# Minibinder design against a Bacillota transcriptional regulator

The target is a DNA-binding transcriptional regulator from Bacillota, possibly one domain of it.

Target sequence: MDGLERRDKIMEVLKDNIQAITGTQMAKMFEVSRQVIVQDIALLRAQGVEIISTSEGYRIYKVKTDTFKRVFCVKHPEDAIEDELYIVVDNGGLLLNTIVSHLAYGEISVDMHLGSRRQVNDFLIRTLSKEFVPLMALTKGNHYHTVEAKSESILDVIENELRQKGYLVEEL

Starting minibinder: GSVNIRIKNWPLLFLTKKELDELERKLEEFVERRGEGMPEEEYQRELKELIEKFFEEIERRRQ

The two are predicted to dock like this:
């Protein structure tokens, strides 16, 4: 394993672990001296990697919060759109898109970012007008939503509420 | 196959009945031409262009 490859692996190990890892532990893991690990850390820092030295070892400073995504297949009449969207946003979901899938035409995906009742209400102004119909009319109501949330448990709550309302399509 | 087409303007999730009928008619006419031996890559490109042009036209009409 050359030094470039070893430093890439060091980055992976530090990113995958919440707890600090000592120079001695890394030296054993990569079968090199502790001095080689110290030099590797210095090189990574010179490249701009924010590696923190603590009394318990090395850590990477994490600024990014991970999110989770799930695709729900739903079907409901047009008058249930408000209730569906409120279920998503009220439980902490961010609606990223709506996907309409047709066997002949394929998938049409429309990006949207609805994360609050206000954003949902602005979207729904068009459904209160008898002049407009939603794109899901192309598939007679079947459509998909990609929802982002800060935890899987939020997505589980959203899924359960959609199921309880009869909006969730369960398919194999 | 199916064709994945991405539209980045969420107000276009809603069409008038007339607009929806127009889109359906254009798509049906396009799909009928597929059976004449059109290569898959060309089919996907032309379908994407048709849908993109349709939504661009709708957006322009609504200004």
């Amino acid at each position: 394993m050359d030094g470039l490859e070893r430093r890439d692996k060091i980055m992976e190990v530090l990113k995958d672990n919440i707890q600090a890892i000592t120079g001695t532990q890394m030296a054993k893991m990569f079968e090199v001296s502790r001095q080689v690990i110290v030099q590797d850390i210095a090189l990574l820092r010179a490249q701009g990697v924010e590696i923190i030295s603590t009394s318990e070892g090395y850590r990477i400073y994490k600024v990014k919060t991970d999110t989770f995504k799930r695709v729900f297949c739903v079907k409901h009449p047009e008058d249930a759109i408000e209730d569906e969207l409120y279920i998503v946003v009220d439980n902490g979901g961010l609606l990223l898109n709506t996907i309409v899938s047709h066997l002949a035409y394929g998938e049409i995906s429309v990006d949207m970012h609805l994360g609050s009742r206000r954003q949902v209400n602005d979207f729904l102004i068009r459904t209160l007008s008898k002049e407009f119909v939603p794109l899901m009319a192309l598939t007679k109501g079947n459509h998909y939503h990609t929802v982002e949330a800060k935890s899987e448990s939020i997505l589980d709550v959203i899924e359960n509420e959609l199921r309880q309302k009869g909006y969730l399509v369960e398919e194999l | 196959g199916s064709v994945n087409i991405r539209i980045k303007n969420w107000p276009l999730l809603f069409l008038t009945k007339k607009e929806l009928d127009e889109l359906e008619r254009k798509l049906e006419e396009f799909v009928e031409r597929r059976g004449e031996g059109m290569p898959e890559e060309e089919y996907q490109r032309e379908l994407k262009e048709l849908i993109e042009k349709f939504f661009e036209e709708i957006e322009r009409r609504r200004q």

All structures, and the effect of every sequence change, were inferred computationally rather than measured.

## 1. V3K, K8R, V31F

Compared with the starting design, which served as the template, the candidate carrying V3K, K8R and V31F showed a loss in predicted affinity. The mutations fell in two binder loops and the first helix. Neither sequence could be placed reliably on the target, so no contact explained the loss.

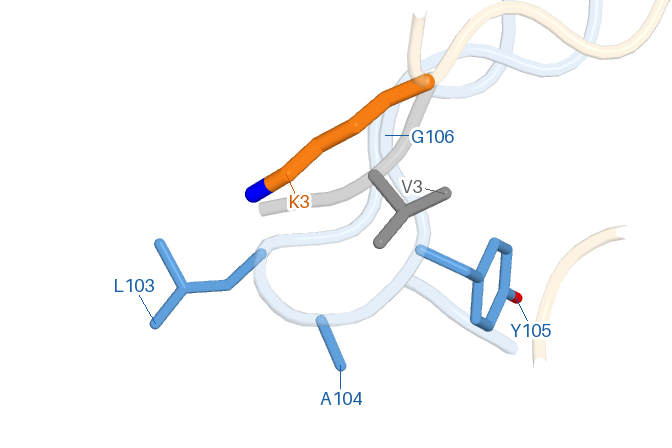
V3K near target Leu103 to Gly106, with the old binder laid onto the new pose; old side chains are gray, new ones orange and target residues blue. In every panel, a dashed line is a polar contact in that particular model; the text counts only contacts that most of the models share.

## 2. V3A, N4H, I7L

V3A, N4H and I7L together were predicted to be about neutral for binding. They shortened a binder loop side chain and altered two in the first strand, but the binder's position remained uncertain. The template was kept.

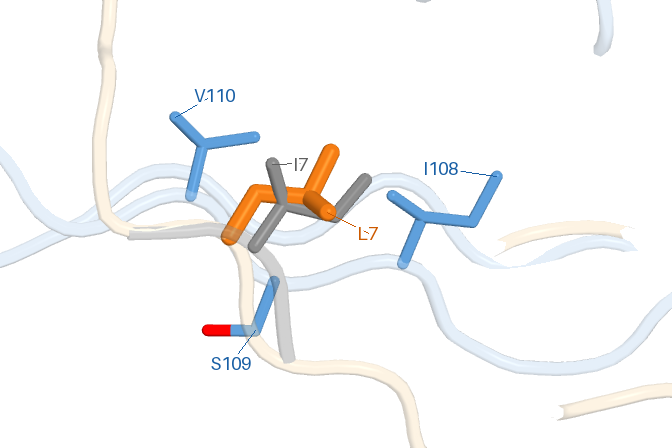
I7L beside target Ile108, Ser109 and Val110.

## 3. I5E, V31L

Following I5E and V31L, the complex showed impaired binding in the model. Glutamate put a charge in place of a strand-favoring hydrophobic residue in the binder's first strand, but without a dependable pose the cause stayed open.

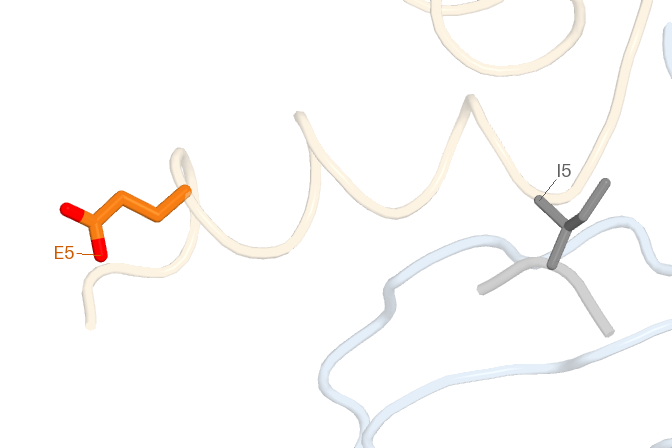
I5E, with the old binder laid onto the new pose and no target residue close enough to draw.

## 4. I7T, K8A

With I7T and K8A, the binder's predicted hold was neither appreciably tighter nor looser. Making the first strand more polar and removing a charge from the next loop still gave no settled binding mode. The starting design remained the template.

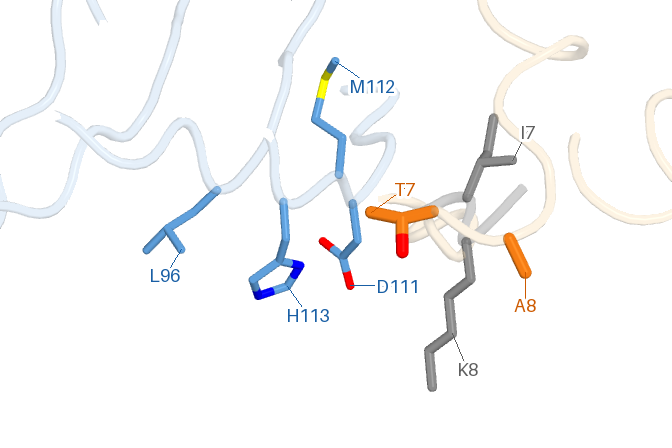
I7T and K8A near target Leu96, Asp111, Met112 and His113, with the old binder laid onto the new pose.

## 5. W10P, E24K

W10P and E24K made the binder bind far better in the prediction, and a defined pose appeared. Binder Pro10, in the loop between the strands, rested against target Met112 and Phe123, while binder Lys24 in the first helix lay against target Leu138.

Proline may have stiffened the loop while offering a compact nonpolar surface, and lysine's hydrocarbon stem suits a leucine neighbor. Their contributions could not be separated. This candidate became the template.

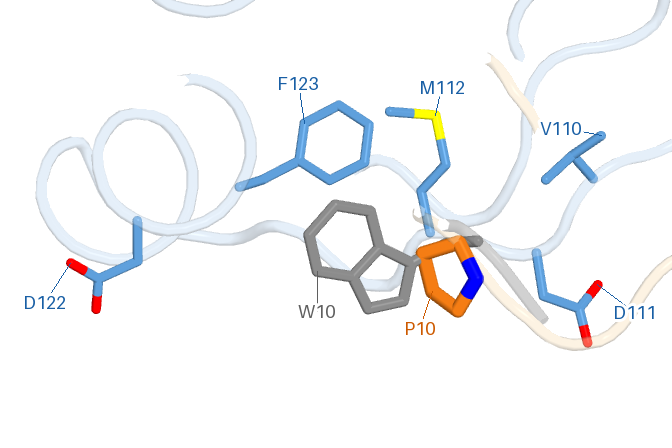
W10P among target Val110, Asp111, Met112, Asp122 and Phe123.

## 6. L23F, L27M, E28D

According to the prediction, L23F, L27M and E28D, all in the first helix, made the binder better at holding the target. Binder Leu23 had reached only target Leu138, whereas the larger Phe23 also met target Tyr105, plausibly joining two hydrophobic patches. Binder Met27 stayed against that tyrosine, and position 28 had no lasting contact before or after.

Elsewhere, binder Ile7 and Leu15 gained packing with target Ile108 and Leu135, respectively, while binder Pro11 and Phe14 lost target Thr127 and Leu128. All three mutations were carried forward.

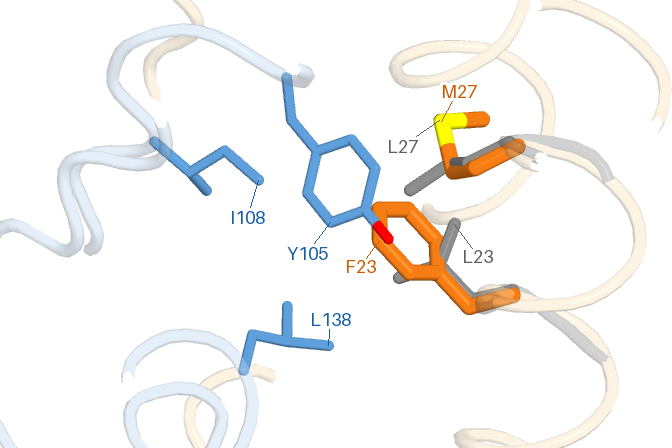
L23F and L27M beside target Tyr105, Ile108 and Leu138, with the old binder laid onto the new pose.

## 7. G1Q, N4L, L47P

Against the template, G1Q, N4L and L47P gave a loss in computed affinity. Binder Leu4 sat more fully against target Glu107 than asparagine had, but binder Gln1 lost glycine's faint contact with target Leu103 and Ala104. Binder Pro47 gave up leucine's packing with target Tyr105. Proline lacks the backbone NH a helix needs, so it may also have distorted the second helix.

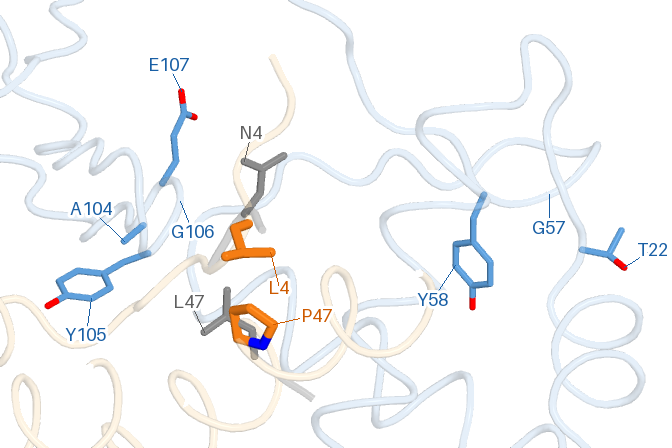
N4L and L47P with target residues including Ala104, Tyr105, Gly106 and Glu107.

## 8. N9A, P11S, K48Y

The model judged N9A, P11S and K48Y destabilizing for binding. Binder Pro11 had leaned on target Arg126, and serine made no lasting contact in its place. Binder position 9 still only grazed target Val110, and position 48 stayed off the interface. Losing the arginine contact, perhaps with some loop rigidity, was the likeliest explanation.

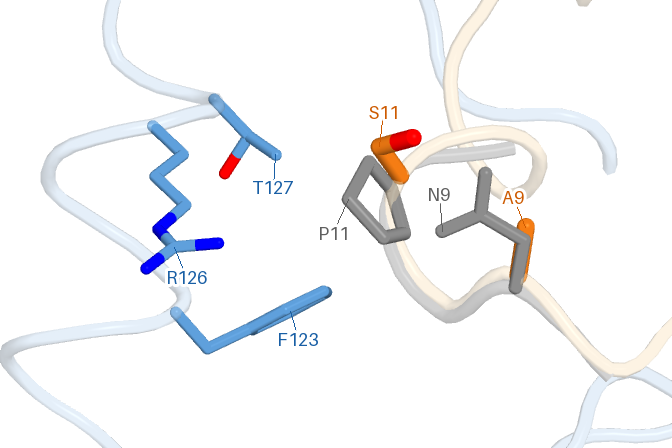
P11S and N9A near target Phe123, Arg126 and Thr127.

## 9. I7A, K17Y

Following I7A and K17Y, predicted binding was severely impaired. Binder Ile7 had packed against target Ile108 and Val110 and formed backbone hydrogen bonds with target Ser109 and Asp111. Alanine kept only glancing contacts, and neighboring binder Arg6 lost its packing with target Asp111. Since alanine has the same backbone groups, the larger side chain probably helped seat the strand.

Binder Tyr17 added packing with target Glu131 and Val133 and a backbone bond to the former. Neither these nor new contacts from binder Phe23 and Asp28 compensated.

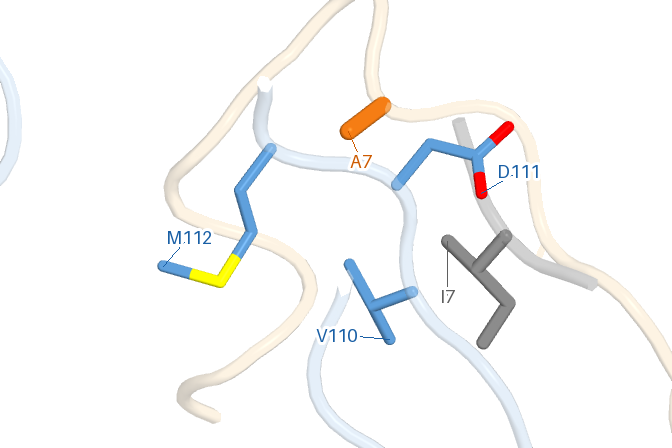
I7A near target Val110, Asp111 and Met112, with the old binder laid onto the new pose.

## 10. T16K, K17Y, K48N

T16K, K17Y and K48N loosened the binder's modelled hold. Binder Lys16 lay against target Phe132 as threonine had, binder Tyr17 again made closer contact with target Glu131 and Val133, and binder position 48 stayed clear. The contacts did not explain the decline, and the template stood.

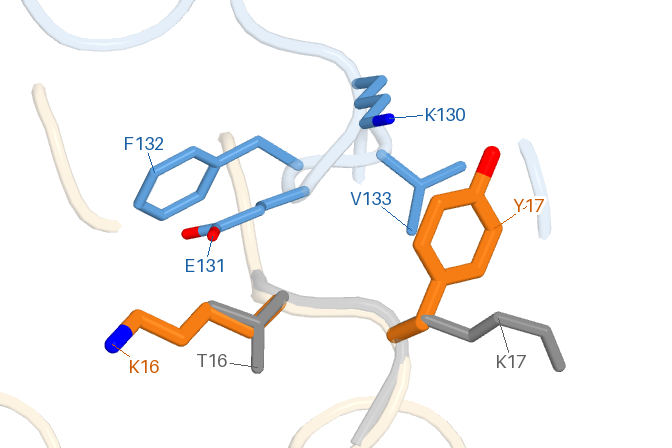
K17Y and T16K beside target Lys130, Glu131, Phe132 and Val133.

## 11. V3D, P10Y, L15A

V3D, P10Y and L15A made the binder bind far worse in the prediction, leaving no reliable pose. In the template, binder Val3 had a backbone bond to target Glu107, and binder Pro10 met target Met112 and Phe123. Binder Leu15 bonded to the backbone of target Val133 and covered target Leu135.

The mutations put an acid near a glutamate, trimmed a hydrophobic contact and returned a bulky aromatic to position 10. The last echoed the poorly placed Trp10 designs, but any of the three could have been responsible.

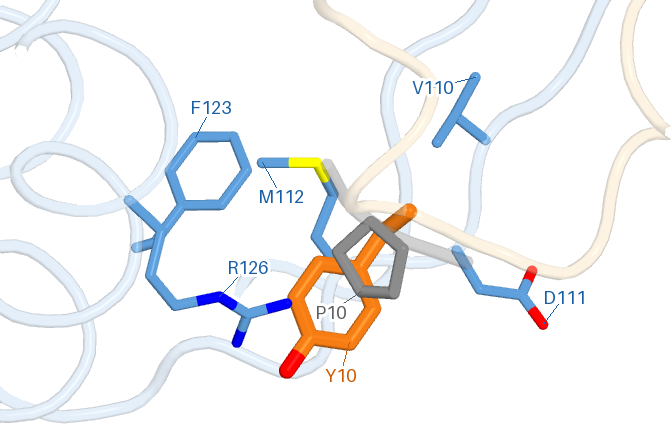
P10Y near target Val110, Asp111, Met112, Phe123 and Arg126, with the variant laid onto the earlier design's pose.

## 12. F23Y, L47M, R62G

According to the model, F23Y, L47M and R62G made the binder much worse at holding the target. Binder Tyr23 kept phenylalanine's partners, reached target Ile108 and hydrogen-bonded to the backbone of target Tyr105. However, the pose shifted and binder Leu13 lost target Met112.

In the binder's second helix, Met47 only brushed target Ala104 and Tyr105, and Gly62 lost arginine's packing with target Phe132. Accommodating the new hydroxyl may have displaced the binder, though the helix mutations were equally plausible causes.

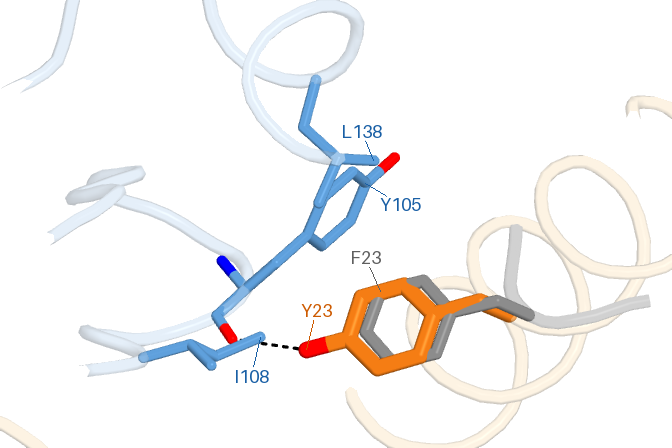
F23Y among target Tyr105, Ile108 and Leu138.

## 13. P11D, L20M, I51M

P11D, L20M and I51M produced a gain in predicted affinity. Binder Asp11 replaced proline's nonpolar contact with a salt bridge to target Arg126. In the first helix, binder Met20 added target Leu135 to its existing partners Val133 and Leu138. In the second, binder Met51 settled against target Tyr105 and Ile108, which isoleucine had only skimmed.

Charge pairing and methionine's flexible reach both plausibly helped. Binder Asp28 also gained a hydrogen bond to target Tyr105, while binder Ile7 lost target Ile108. This candidate became the template.

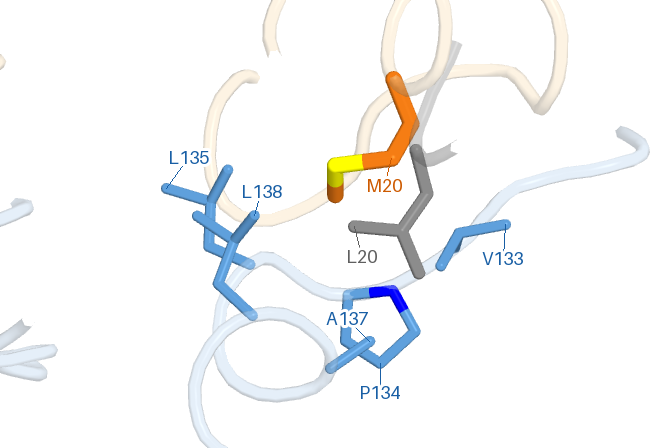
L20M beside target Val133, Pro134, Leu135, Ala137 and Leu138.

## 14. N4T, L15F, E41D

The computed verdict on N4T, L15F and E41D was roughly neutral for binding. Binder Phe15 preserved leucine's backbone bond to target Val133 and its packing with target Leu135, suggesting room for a ring. Binder Thr4 remained marginal to target Glu107, and position 41 stayed uninvolved. Binder Phe55 gained target Ile108 as binder Leu13 lost target Met136. The mutations were not kept.

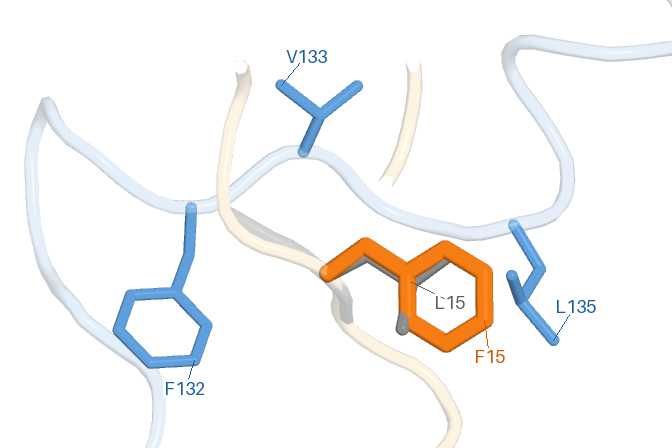
L15F beside target Phe132, Val133 and Leu135.

## 15. I5L, M27L

Following I5L and M27L, the modelled complex showed impaired binding. Binder Leu5 retained the backbone bonds to target Glu107 and Ser109 but lost isoleucine's packing with target Ile108. Binder Leu27 still met target Tyr105, yet binder Phe23 and Met51 no longer did.

Binder Ile7 and Phe23 picked up target Ile108 without rescuing the candidate. Side-chain shape evidently mattered here, since both mutations preserved hydrophobic character.

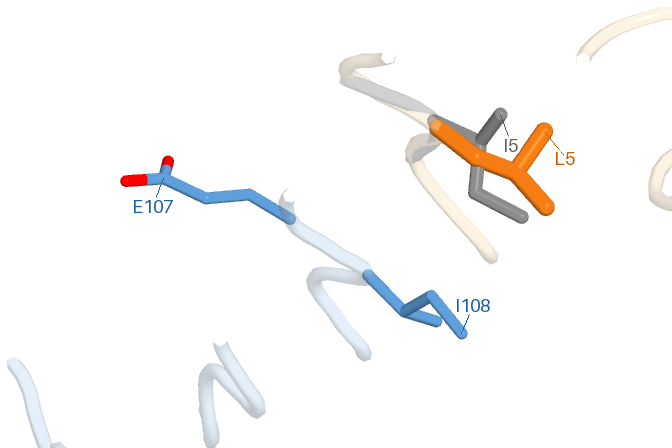
I5L beside target Glu107 and Ile108.

## 16. N4H, V31I, L47K

With N4H, V31I and L47K, the binder's predicted hold was tighter. Binder His4 lay against target Glu107, and binder Ile31, one carbon larger than valine, turned a faint touch on target Ala104 into packing with both Ala104 and Tyr105. Binder Lys47 exchanged leucine's contact with that tyrosine for a hydrogen bond to the backbone of target Ala104.

Binder Ile7 and Phe23 also gained target Ile108, and binder Asp28 packed against target Tyr105. A closer fit around this target loop probably contributed, though no mutation was isolated. All three entered the template.

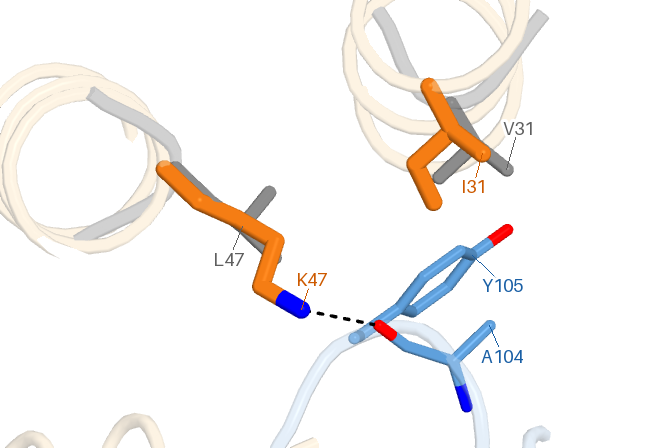
V31I and L47K beside target Ala104 and Tyr105.

## 17. I7M, D11E, L15M

I7M, D11E and L15M made the binder bind worse in the prediction. Binder Glu11 kept the salt bridge to target Arg126 and the contact with Thr127, and binder Met15 kept leucine's contacts. Binder Met7 retained its backbone bonds but lost packing with target Ile108 and Val110. As with alanine earlier, this suggested that isoleucine's branched shape suited the target strand.

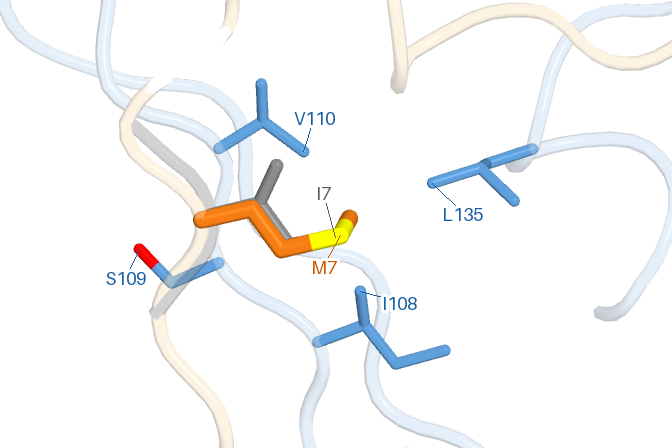
I7M among target Ile108, Ser109, Val110 and Leu135.

## 18. S2I, E32A

According to the prediction, S2I and E32A left the binder about as good at holding the target. Binder Ile2 gained a contact with target Gly106, while binder position 32 remained away from the interface. A small contact near the chain end apparently offered little, and the template was unchanged.

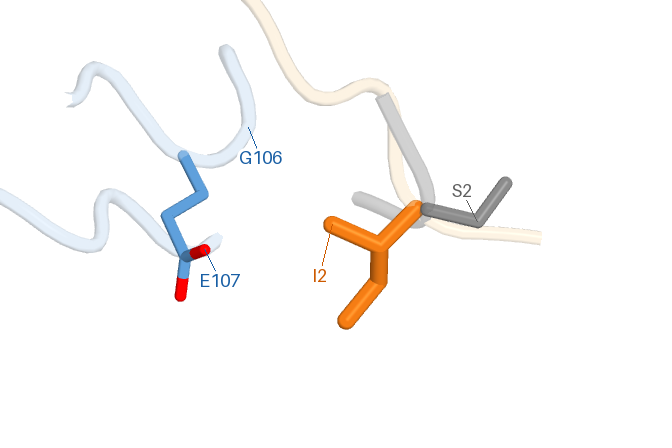
S2I beside target Gly106 and Glu107.

## 19. I5F, L15M, K17V

Compared with the template, I5F, L15M and K17V brought a loss in predicted affinity. All three binder positions kept their backbone hydrogen bonds, but Phe5 lost target Ile108 and Met15 lost target Leu135. Binder Leu13, Met51 and Phe55 also lost target Leu135, Tyr105 and Ile108, respectively. Strand pairing thus survived while the hydrophobic packing thinned, which probably explained the decline.

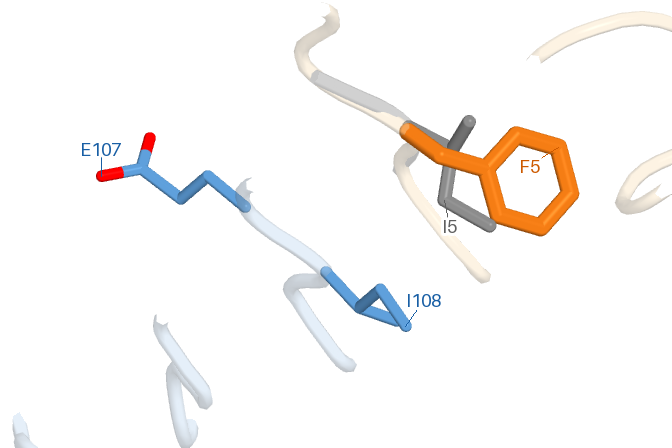
I5F beside target Glu107 and Ile108.

## The final design and what the target favors

Candidate 16 was the best overall, with a confidently modelled interface and far better predicted binding than the start. It combined the mutations of candidates 5, 6, 13 and 16.

Final sequence: GSVHIRIKNPDLLFLTKKEMDEFKRKMDEFIERRGEGMPEEEYQREKKELMEKFFEEIERRRQ

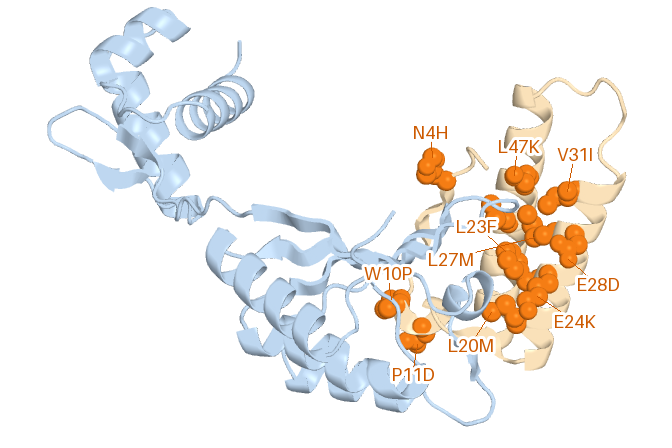
The final complex, with the target pale blue, the binder pale orange and side chains that differ from the start as orange spheres.

The predictions favored backbone pairing on two fronts: binder residues 3, 5 and 7 with target Glu107, Ser109 and Asp111, and binder residues 13, 15 and 17 with target Leu135, Val133 and Glu131. Isoleucine was preferred at binder positions 5 and 7, covering target Ile108 and Val110, and leucine or phenylalanine served at 15.

Between the strands, the model favored a compact proline at binder position 10 and aspartate at 11, facing target Arg126. Binder Leu13 and Phe14 made broad hydrophobic contacts, and binder Arg6 paired with target Asp111, though none of these three was varied.

In the helices, the predictions favored binder Met20, Phe23 and the stem of Lys24 over target Leu138, and binder Phe23, Met27, Ile31 and Met51 around target Tyr105. Binder Asp28 and Lys47 supplied hydrogen bonds to that target loop.

Candidates were predicted to bind worse when they replaced either strand isoleucine in the docked binder, restored an aromatic at 10, or carried tyrosine at 17 or 23, proline at 47 or glycine at 62. Every candidate combined mutations, so these preferences remain inferences, and an added contact alone was no assurance of better predicted binding.